User: The target is a Costars domain-containing protein from Rhabditida.

Target sequence: MTIVSPMWIPKIAPCFPKHIEREMVQVCEVIVEYGRVSKRTGQVAIQFGELFRVYQFISDKVVGMLLRARKHKMVDFEGEMLFQRRDEEVVITLLWTPEQIAAALAK

Starting antibody Fv: VH: DVQLKQSGSSLVQPSQSLSVTCTVSGFSLTGYRIHWVRQSPGKGLEWLGVIGLFIGSLYNAAFISRLSITKDNSKSQVFFKMNSLQARDTAIYYCARQRRTQEGRPALAYWGQGTSVTVSS VL: DIQVTQTPSSLSASLGGKVTITCKTSQDVFKYFAWYQHKPGKGPRLLIHYASTLQPGIPSRFSGSGSGRDYSFSISNLEPEDIATYYCLQSIMVFTFGGGTKLEIK

Computed backbone of the complex, before any changes:
């Protein structure tokens, strides 16, 4: 069997609160790792095109996860939908700090 | 002000385990991935694995069966454990912080001092 | 896993000269690519990240280029302190180092 090596394969799967799904947290982790920190706000941001290119090594469902993460106010971006070629320069902003995400997961 | 300090050198007998602790300062482990890399005389630099922010660890496929990377965010410590060492595992083992935003795209810019590990055969 | 092939495995060059090292990847890594210098007794030193961006404090005689699956690294005006082993690194998914290039200066 060929094992795909996604961004993470935990030996013990984390237990997430009901309203926070693993896939949303994974998108947030990739944003933290590949994005840029604003000097003014401390928030992490990344252009959609760059996020999509990196995320294809994890799954093909990043747009769905971004829309769900926005609904839960974990990220923000302009527009009702994101399309690969049209929206490459749209900025995805992480609304929670890495510390806030970690604290929410610890509860 | 970013520092990664590793536990000291080890002499290990064949088939025994290696444990190295990487203690970090100047940043929070909740914000940065920590990688493990070794340098051996025969193979140069080898990437071993990484512990992520929230989701867990990823490992080099060649080492996944005998490697465990864990952390304690509150103690600012990352724990590296490798089982079943043999002579070919003699190397200097490093923890390294992934470079992030304002400093450019992902790369390993901040390194621990290294932990020299010798395995007698 | 992404394979990384680094060539040559060793080089010998004159002071003041120029050398070029190449790495090829088994798939497109979208410039998530870095170059390191490694000297005995010291930890690895990041020279270049994102294929061509010079790390702060690194002399401009070091340069990098490439995209897709093909990446190059050059040192011009070689100096004695450039004696080292050089490694490339792909950093898009899991990380993979190239096999290294030992540089000697005659």
């Amino acid at each position: 069997m060929t094992i795909v090596s996604p961004m993470w394969i935990p030996k013990i799967a984390p237990c997430f609160p009901k309203h926070i799904e693993r896939e949303m947290v994974q998108v947030c982790e990739v944003i933290v790792e590949y994005g840029r920190v604003s000097k003014r706000t401390g928030q992490v941001a990344i252009q959609f095109g760059e996020l999509f290119r990196v995320y294809q090594f994890i799954s093909d469902k990043v747009v769905g996860m971004l829309l769900r993460a926005r609904k839960h106010k974990m990220v923000d971006f302009e527009g009702e939908m994101l399309f690969q070629r049209r929206d490459e320069e749209v900025v995805i902003t992480l609304l929670w700090t890495p510390e806030q995400i970690a604290a929410a997961l610890a509860k | 002000d970013v520092q990664l300090k590793q536990s000291g050198s080890s002499l290990v007998q064949p088939s025994q385990s290696l444990s190295v602790t990487c203690t970090v300062s100047g940043f929070s482990l909740t914000g940065y991935r920590i990688h493990w890399v070794r340098q051996s005389p025969g193979k140069g630099l080898e990437w071993l694995g990484v512990i992520g922010l929230f989701i867990g660890s990823l490992y080099n496929a060649a080492f996944i069966s005998r490697l465990s990377i864990t952390k304690d965010n509150s103690k600012s410590q990352v724990f590296f454990k490798m089982n079943s060492l043999q002579a070919r595992d003699t190397a200097i083992y490093y923890c390294a912080r992934q470079r992030r935003t304002q400093e450019g795209r992902p790369a390993l810019a901040y390194w621990g001092q290294g932990t020299s590990v010798t395995v007698s055969s | 896993d992404i394979q990384v092939t680094q060539t040559p495995s060793s080089l010998s060059a004159s002071l003041g000269g120029k050398v070029t090292i190449t790495c090829k990847t088994s798939q497109d890594v979208f410039k998530y690519f870095a170059w390191y210098q490694h000297k005995p007794g010291k930890g690895p030193r990041l020279l270049i990240h994102y294929a061509s961006t010079l790390q702060p404090g690194i002399p401009s005689r070091f340069s990098g280029s490439g995209s897709g699956r093909d990446y190059s690294f050059s040192i011009s005006n070689l100096e004695p302190e450039d004696i080292a082993t050089y490694y490339c690194l792909q950093s898009i998914m899991v990380f993979t180092f190239g096999g290294g290039t030992k540089l000697e200066i005659k």

Advisor: Every structure and outcome here is predicted, and none rests on measurement.

User: The first round is H:R33V+H:T101Y+L:S91F, numbering each chain sequentially (H: heavy, L: light, target unprefixed). H:R33 forms a salt bridge with E33, H:T101 grazes G35, R36 and V37, and L:S91 has a backbone hydrogen bond with Y34. Is weaker binding predicted?

Advisor: Yes, far weaker binding is predicted. The variant cannot be placed reliably on the target, and no single substitution can be blamed. The start remains the working design.

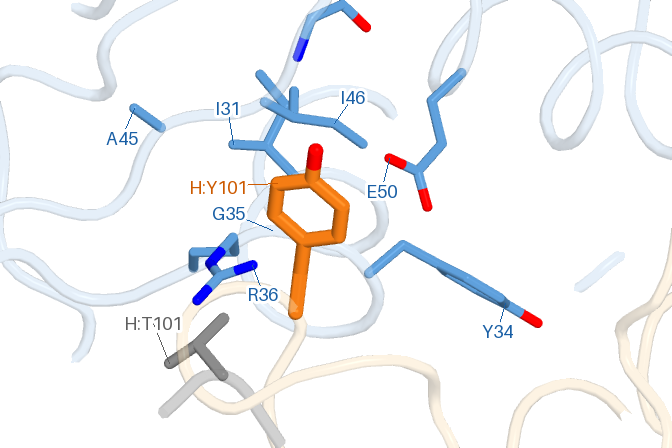
H:T101Y overlaid on the earlier pose near Y34, G35 and R36, with the old side chain gray, the new one orange and target residues blue. Each close-up shows one of several predicted models, with close polar atoms joined by dashes; a bond that most other predictions lack is treated as absent in the text.

User: H:S57, in CDR-H2, makes no lasting target contact. Is H:S57G a predicted upgrade?

Advisor: No, more of a sidegrade, and it is not kept. Glycine makes no contact either, so this side chain seems to matter little.

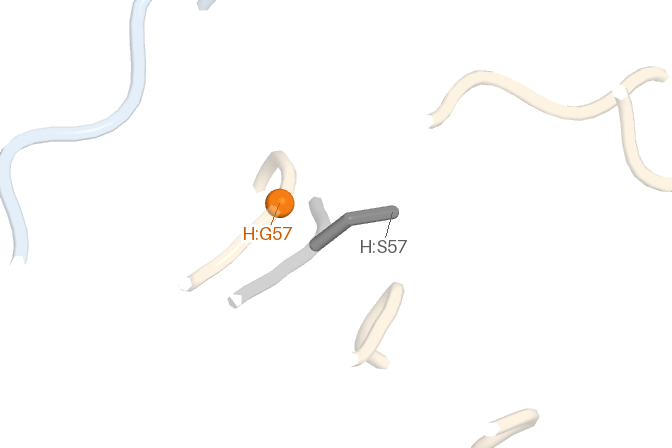
H:S57G, with no target residue close enough to draw.

User: H:L53 lies against E29 and V32, with a backbone hydrogen bond to E29. H:Y59 has no stable contact, and H:T101 only brushes the target. Does H:L53E+H:Y59W+H:T101I reduce predicted binding?

Advisor: Yes, it reduces it sharply. The antibody shifts: H:E53 hydrogen-bonds to R22 instead, H:W59 finds no partner and H:I101 skims V37 and P98. A carboxylate beside E29 could be repelled, though the round does not isolate that.

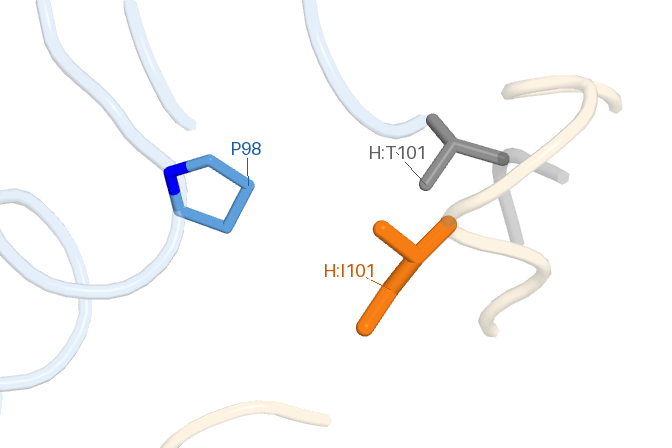
H:T101I near P98, with the old binder overlaid on the new pose.

User: So if I introduce only H:L53T at that contact with E29 and V32, does predicted binding go down?

Advisor: Yes, it drops. The pose moves, H:T53 ends up against L105, and neighboring H:F54 loses P98 and its backbone hydrogen bond to E29. Short, branched threonine probably cannot fill the space against the target helix as leucine does.

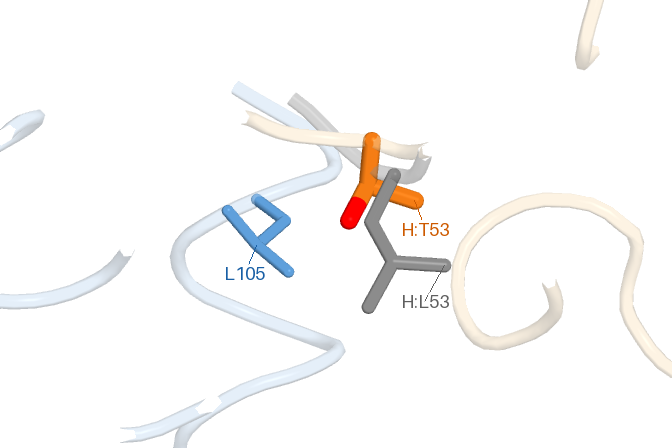
H:L53T near L105, with the old binder overlaid on the new pose.

User: In CDR-H1, H:T30 hydrogen-bonds to E99 and touches A102. Is the H:T30D variant expected to bind less well than the working design?

Advisor: No, comparable binding is expected. Aspartate gives up both contacts, which suggests they contribute little. Threonine stays.

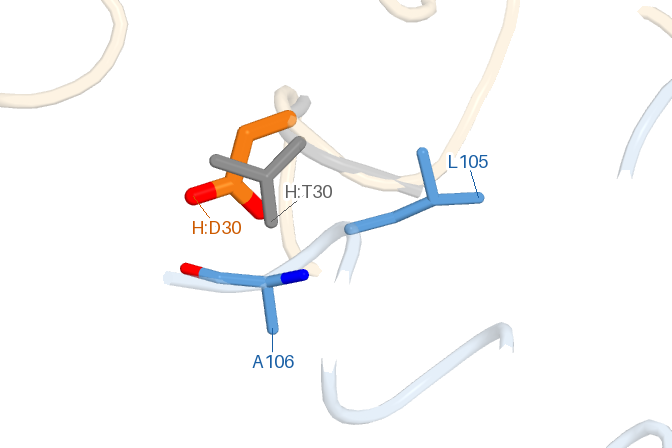
H:T30D near L105 and A106, with the old binder overlaid on the new pose.

User: Is H:R33M, replacing the arginine that pairs with E33, a predicted upgrade?

Advisor: No, a sidegrade, so arginine stays. Methionine rests against E29 and E33 without a salt bridge. A long side chain's packing can apparently stand in for the charge.

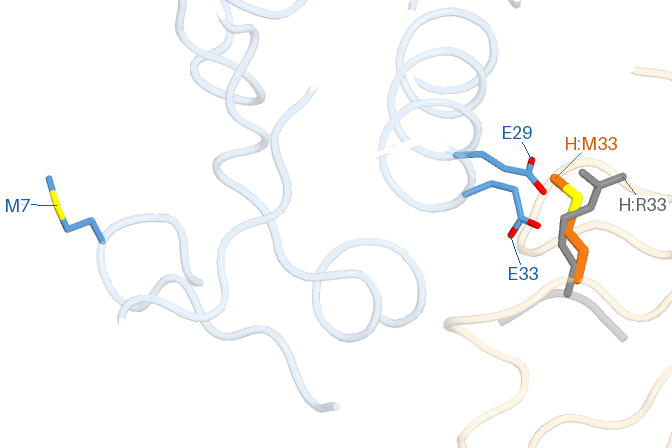
H:R33M with M7, E29 and E33.

User: H:R105, in CDR-H3, forms a salt bridge with E50 but sits near the similarly charged R36. Does H:R105P reduce predicted binding?

Advisor: Yes, it reduces it. Proline has no lasting contact with the target. Losing the bridge probably outweighs any relief from R36, and proline may also constrain the loop.

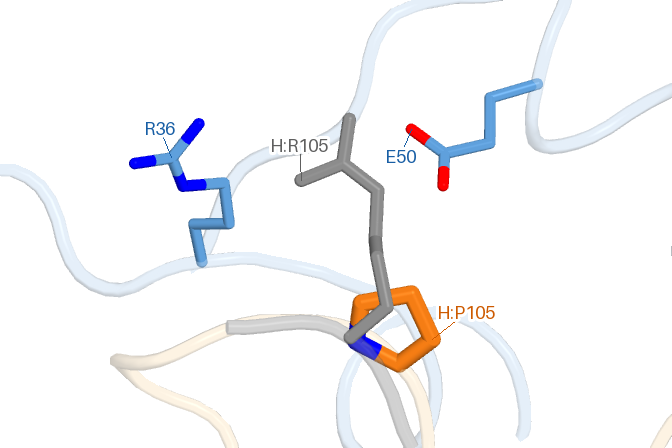
H:R105P with R36 and E50.

User: So if I introduce H:R33G, again replacing E33's partner, does predicted binding go down?

Advisor: Yes, it drops. Glycine leaves the target, the pose shifts and H:L53 loses E29. Since methionine is tolerated, the likely problem is missing bulk more than missing charge.

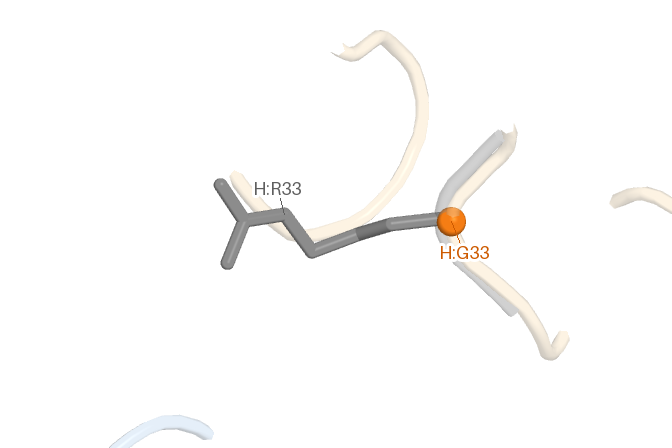
H:R33G with the old binder overlaid on the new pose and no target residue close enough to draw.

User: H:G31, in CDR-H1, lightly touches V32 and P98. Is weaker binding expected from H:G31V?

Advisor: No, better binding is expected, and this becomes the working design. Valine also brushes E33 and E99, but all its contacts remain faint and do not clearly explain the gain.

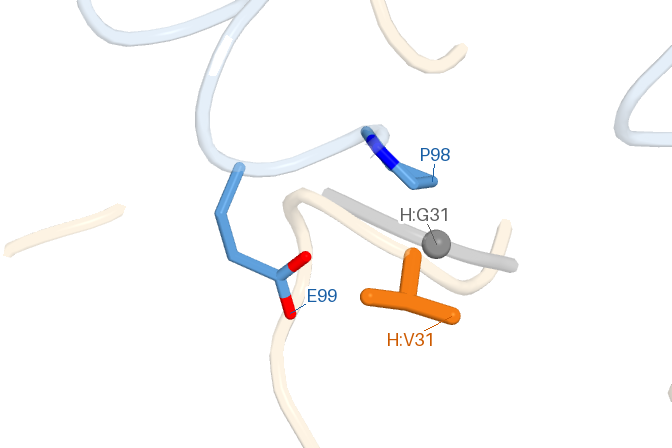
H:G31V with P98 and E99.

User: In this working design, L:M93 of CDR-L3 contacts W8, Y34, V54 and I58, with a backbone hydrogen bond to Y34. Is L:M93I a predicted upgrade?

Advisor: Yes, an upgrade, and it is carried forward. Isoleucine keeps the hydrogen bond and the contacts with Y34, V54 and I58, trades W8 for M7 and adds F57. Its stiffer, branched shape may suit this hydrophobic patch better than flexible methionine.

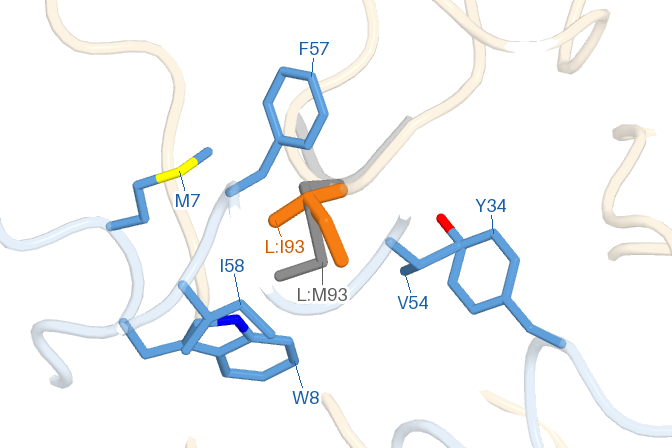
L:M93I with M7, W8, Y34, V54, F57 and I58.

User: H:L53 still sits against E29 and V32. Does H:L53M reduce predicted binding?

Advisor: No, predicted binding holds, though leucine stays. Methionine preserves both contacts and the backbone hydrogen bond. Set beside threonine, this suggests the position needs a fairly long nonpolar side chain.

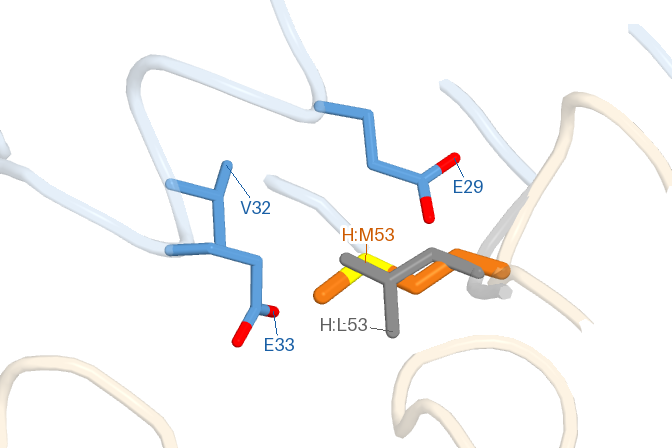
H:L53M with E29, V32 and E33.

User: L:D28, in CDR-L1, just grazes F57. So if I introduce L:D28H, does predicted binding go down?

Advisor: No, it holds steady, and aspartate stays. Histidine grazes F57 too, so charge seems unimportant at this edge of the interface.

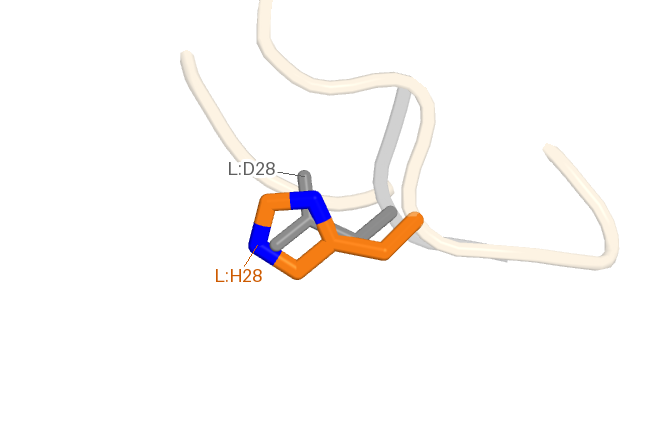
L:D28H, with no target residue close enough to draw.

User: L:I92 rests against V54 and F57. Is the L:I92M variant predicted to bind less well?

Advisor: Yes, weaker binding is predicted. Methionine touches the same residues, so the contacts alone do not account for it. As at L:93, branched isoleucine may fit with less loss of flexibility.

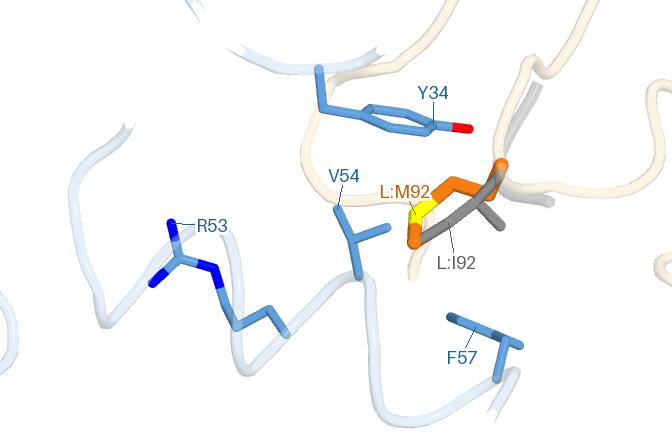
L:I92M with Y34, R53, V54 and F57.

User: H:Y59 now leans on K11. Is H:Y59P a predicted upgrade?

Advisor: No, more of a sidegrade, and it is not adopted. Proline loses K11 and only skims I9, so the tyrosine contact looks dispensable.

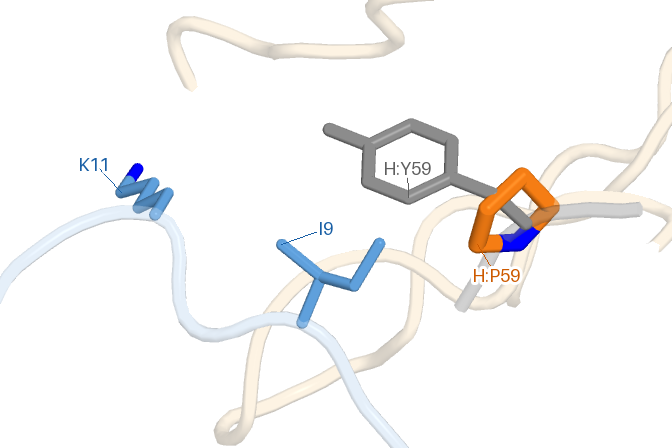
H:Y59P with I9 and K11.

User: H:G56 brushes P10 and P14, H:T101 now has no stable contact, and L:S91 has its backbone hydrogen bond with Y34. Does H:G56L+H:T101L+L:S91L reduce predicted binding?

Advisor: No, it increases it, and all three enter the working design. H:L56 lies against Q26 and E29, with a backbone hydrogen bond to E29, while H:I55 loses its packing against E29. H:L101 meets V32 and V37 and bonds backbone to backbone with V37. L:L91 keeps the bond to Y34. The heavy-chain leucines plausibly fill unused space, but the gain cannot be assigned to any one substitution.

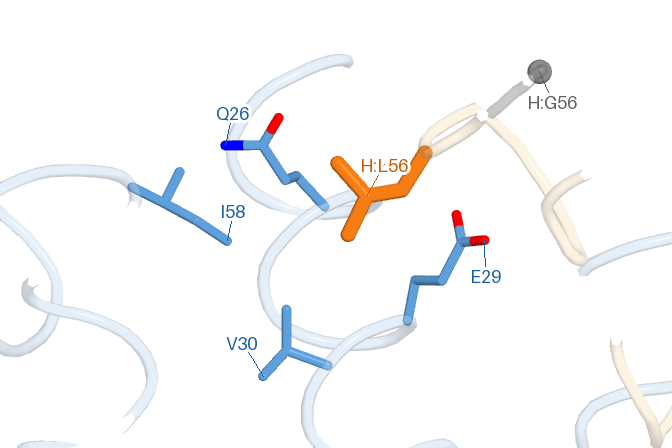
H:G56L near Q26, E29, V30 and I58, with the old binder overlaid on the new pose.

User: H:V31 grazes V32, P98 and E99. L:L91 and L:I93 both have backbone hydrogen bonds with Y34, and L:I93 also contacts V54 and I58. So if I introduce H:V31T+L:L91T+L:I93M, does predicted binding go down?

Advisor: Yes, it drops steeply, and the working design stands. H:T31 settles against P98, both bonds to Y34 survive, and L:M93 trades V54 for V30 and F57. Undoing the favorable L:M93I probably contributes, and the more polar threonines may too, but their shares are unresolved.

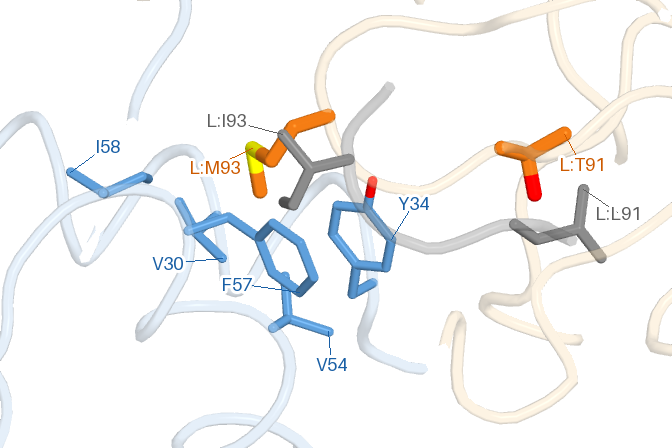
L:I93M and L:L91T with V30, Y34, V54, F57 and I58.

User: Which design is best overall?

Advisor: The one carrying H:G31V+H:G56L+H:T101L+L:S91L+L:M93I. It is predicted to bind far better than the start, with a confidently modelled interface.

Its sequence: VH: DVQLKQSGSSLVQPSQSLSVTCTVSGFSLTVYRIHWVRQSPGKGLEWLGVIGLFILSLYNAAFISRLSITKDNSKSQVFFKMNSLQARDTAIYYCARQRRLQEGRPALAYWGQGTSVTVSS VL: DIQVTQTPSSLSASLGGKVTITCKTSQDVFKYFAWYQHKPGKGPRLLIHYASTLQPGIPSRFSGSGSGRDYSFSISNLEPEDIATYYCLQLIIVFTFGGGTKLEIK

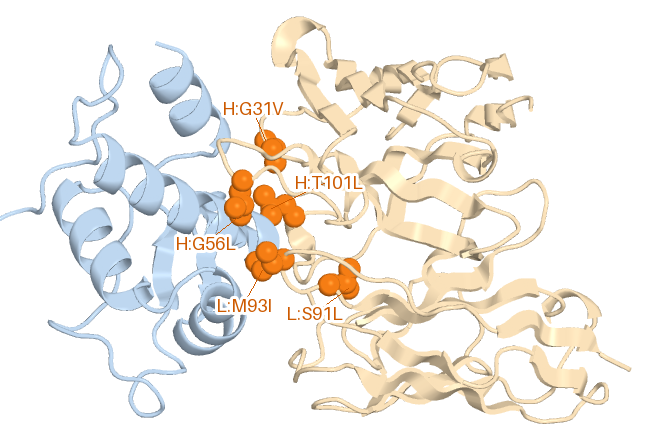
The final complex, with the target pale blue, the binder pale orange and the side chains that differ from the start as orange spheres.

User: What does this target want from a binder?

Advisor: The predictions favor nonpolar side chains that cover its helices, supported by backbone hydrogen bonds to E29, Y34 and V37.

Around E29 and V32, they favor leucine or methionine at H:53. Beside it, H:F54 spans V25, P98, I101, A102 and L105, although it is never substituted. Valine does better than glycine at H:31, and leucines at H:56, H:101 and L:91 are favored as a set. On the patch formed by Y34, V54, F57 and I58, isoleucine is preferred to methionine at both L:92 and L:93.

The acidic residues are suited by a long side chain at H:33, either arginine or methionine, facing E33, and by arginine at H:105 facing E50. H:30, H:57, H:59 and L:28 tolerate the single substitutions tried.

The predictions argue against glycine at H:33, threonine at H:53 and proline at H:105. Glutamate at H:53 and aromatics at H:101 or L:91 are suspect too, but they appear only in combinations.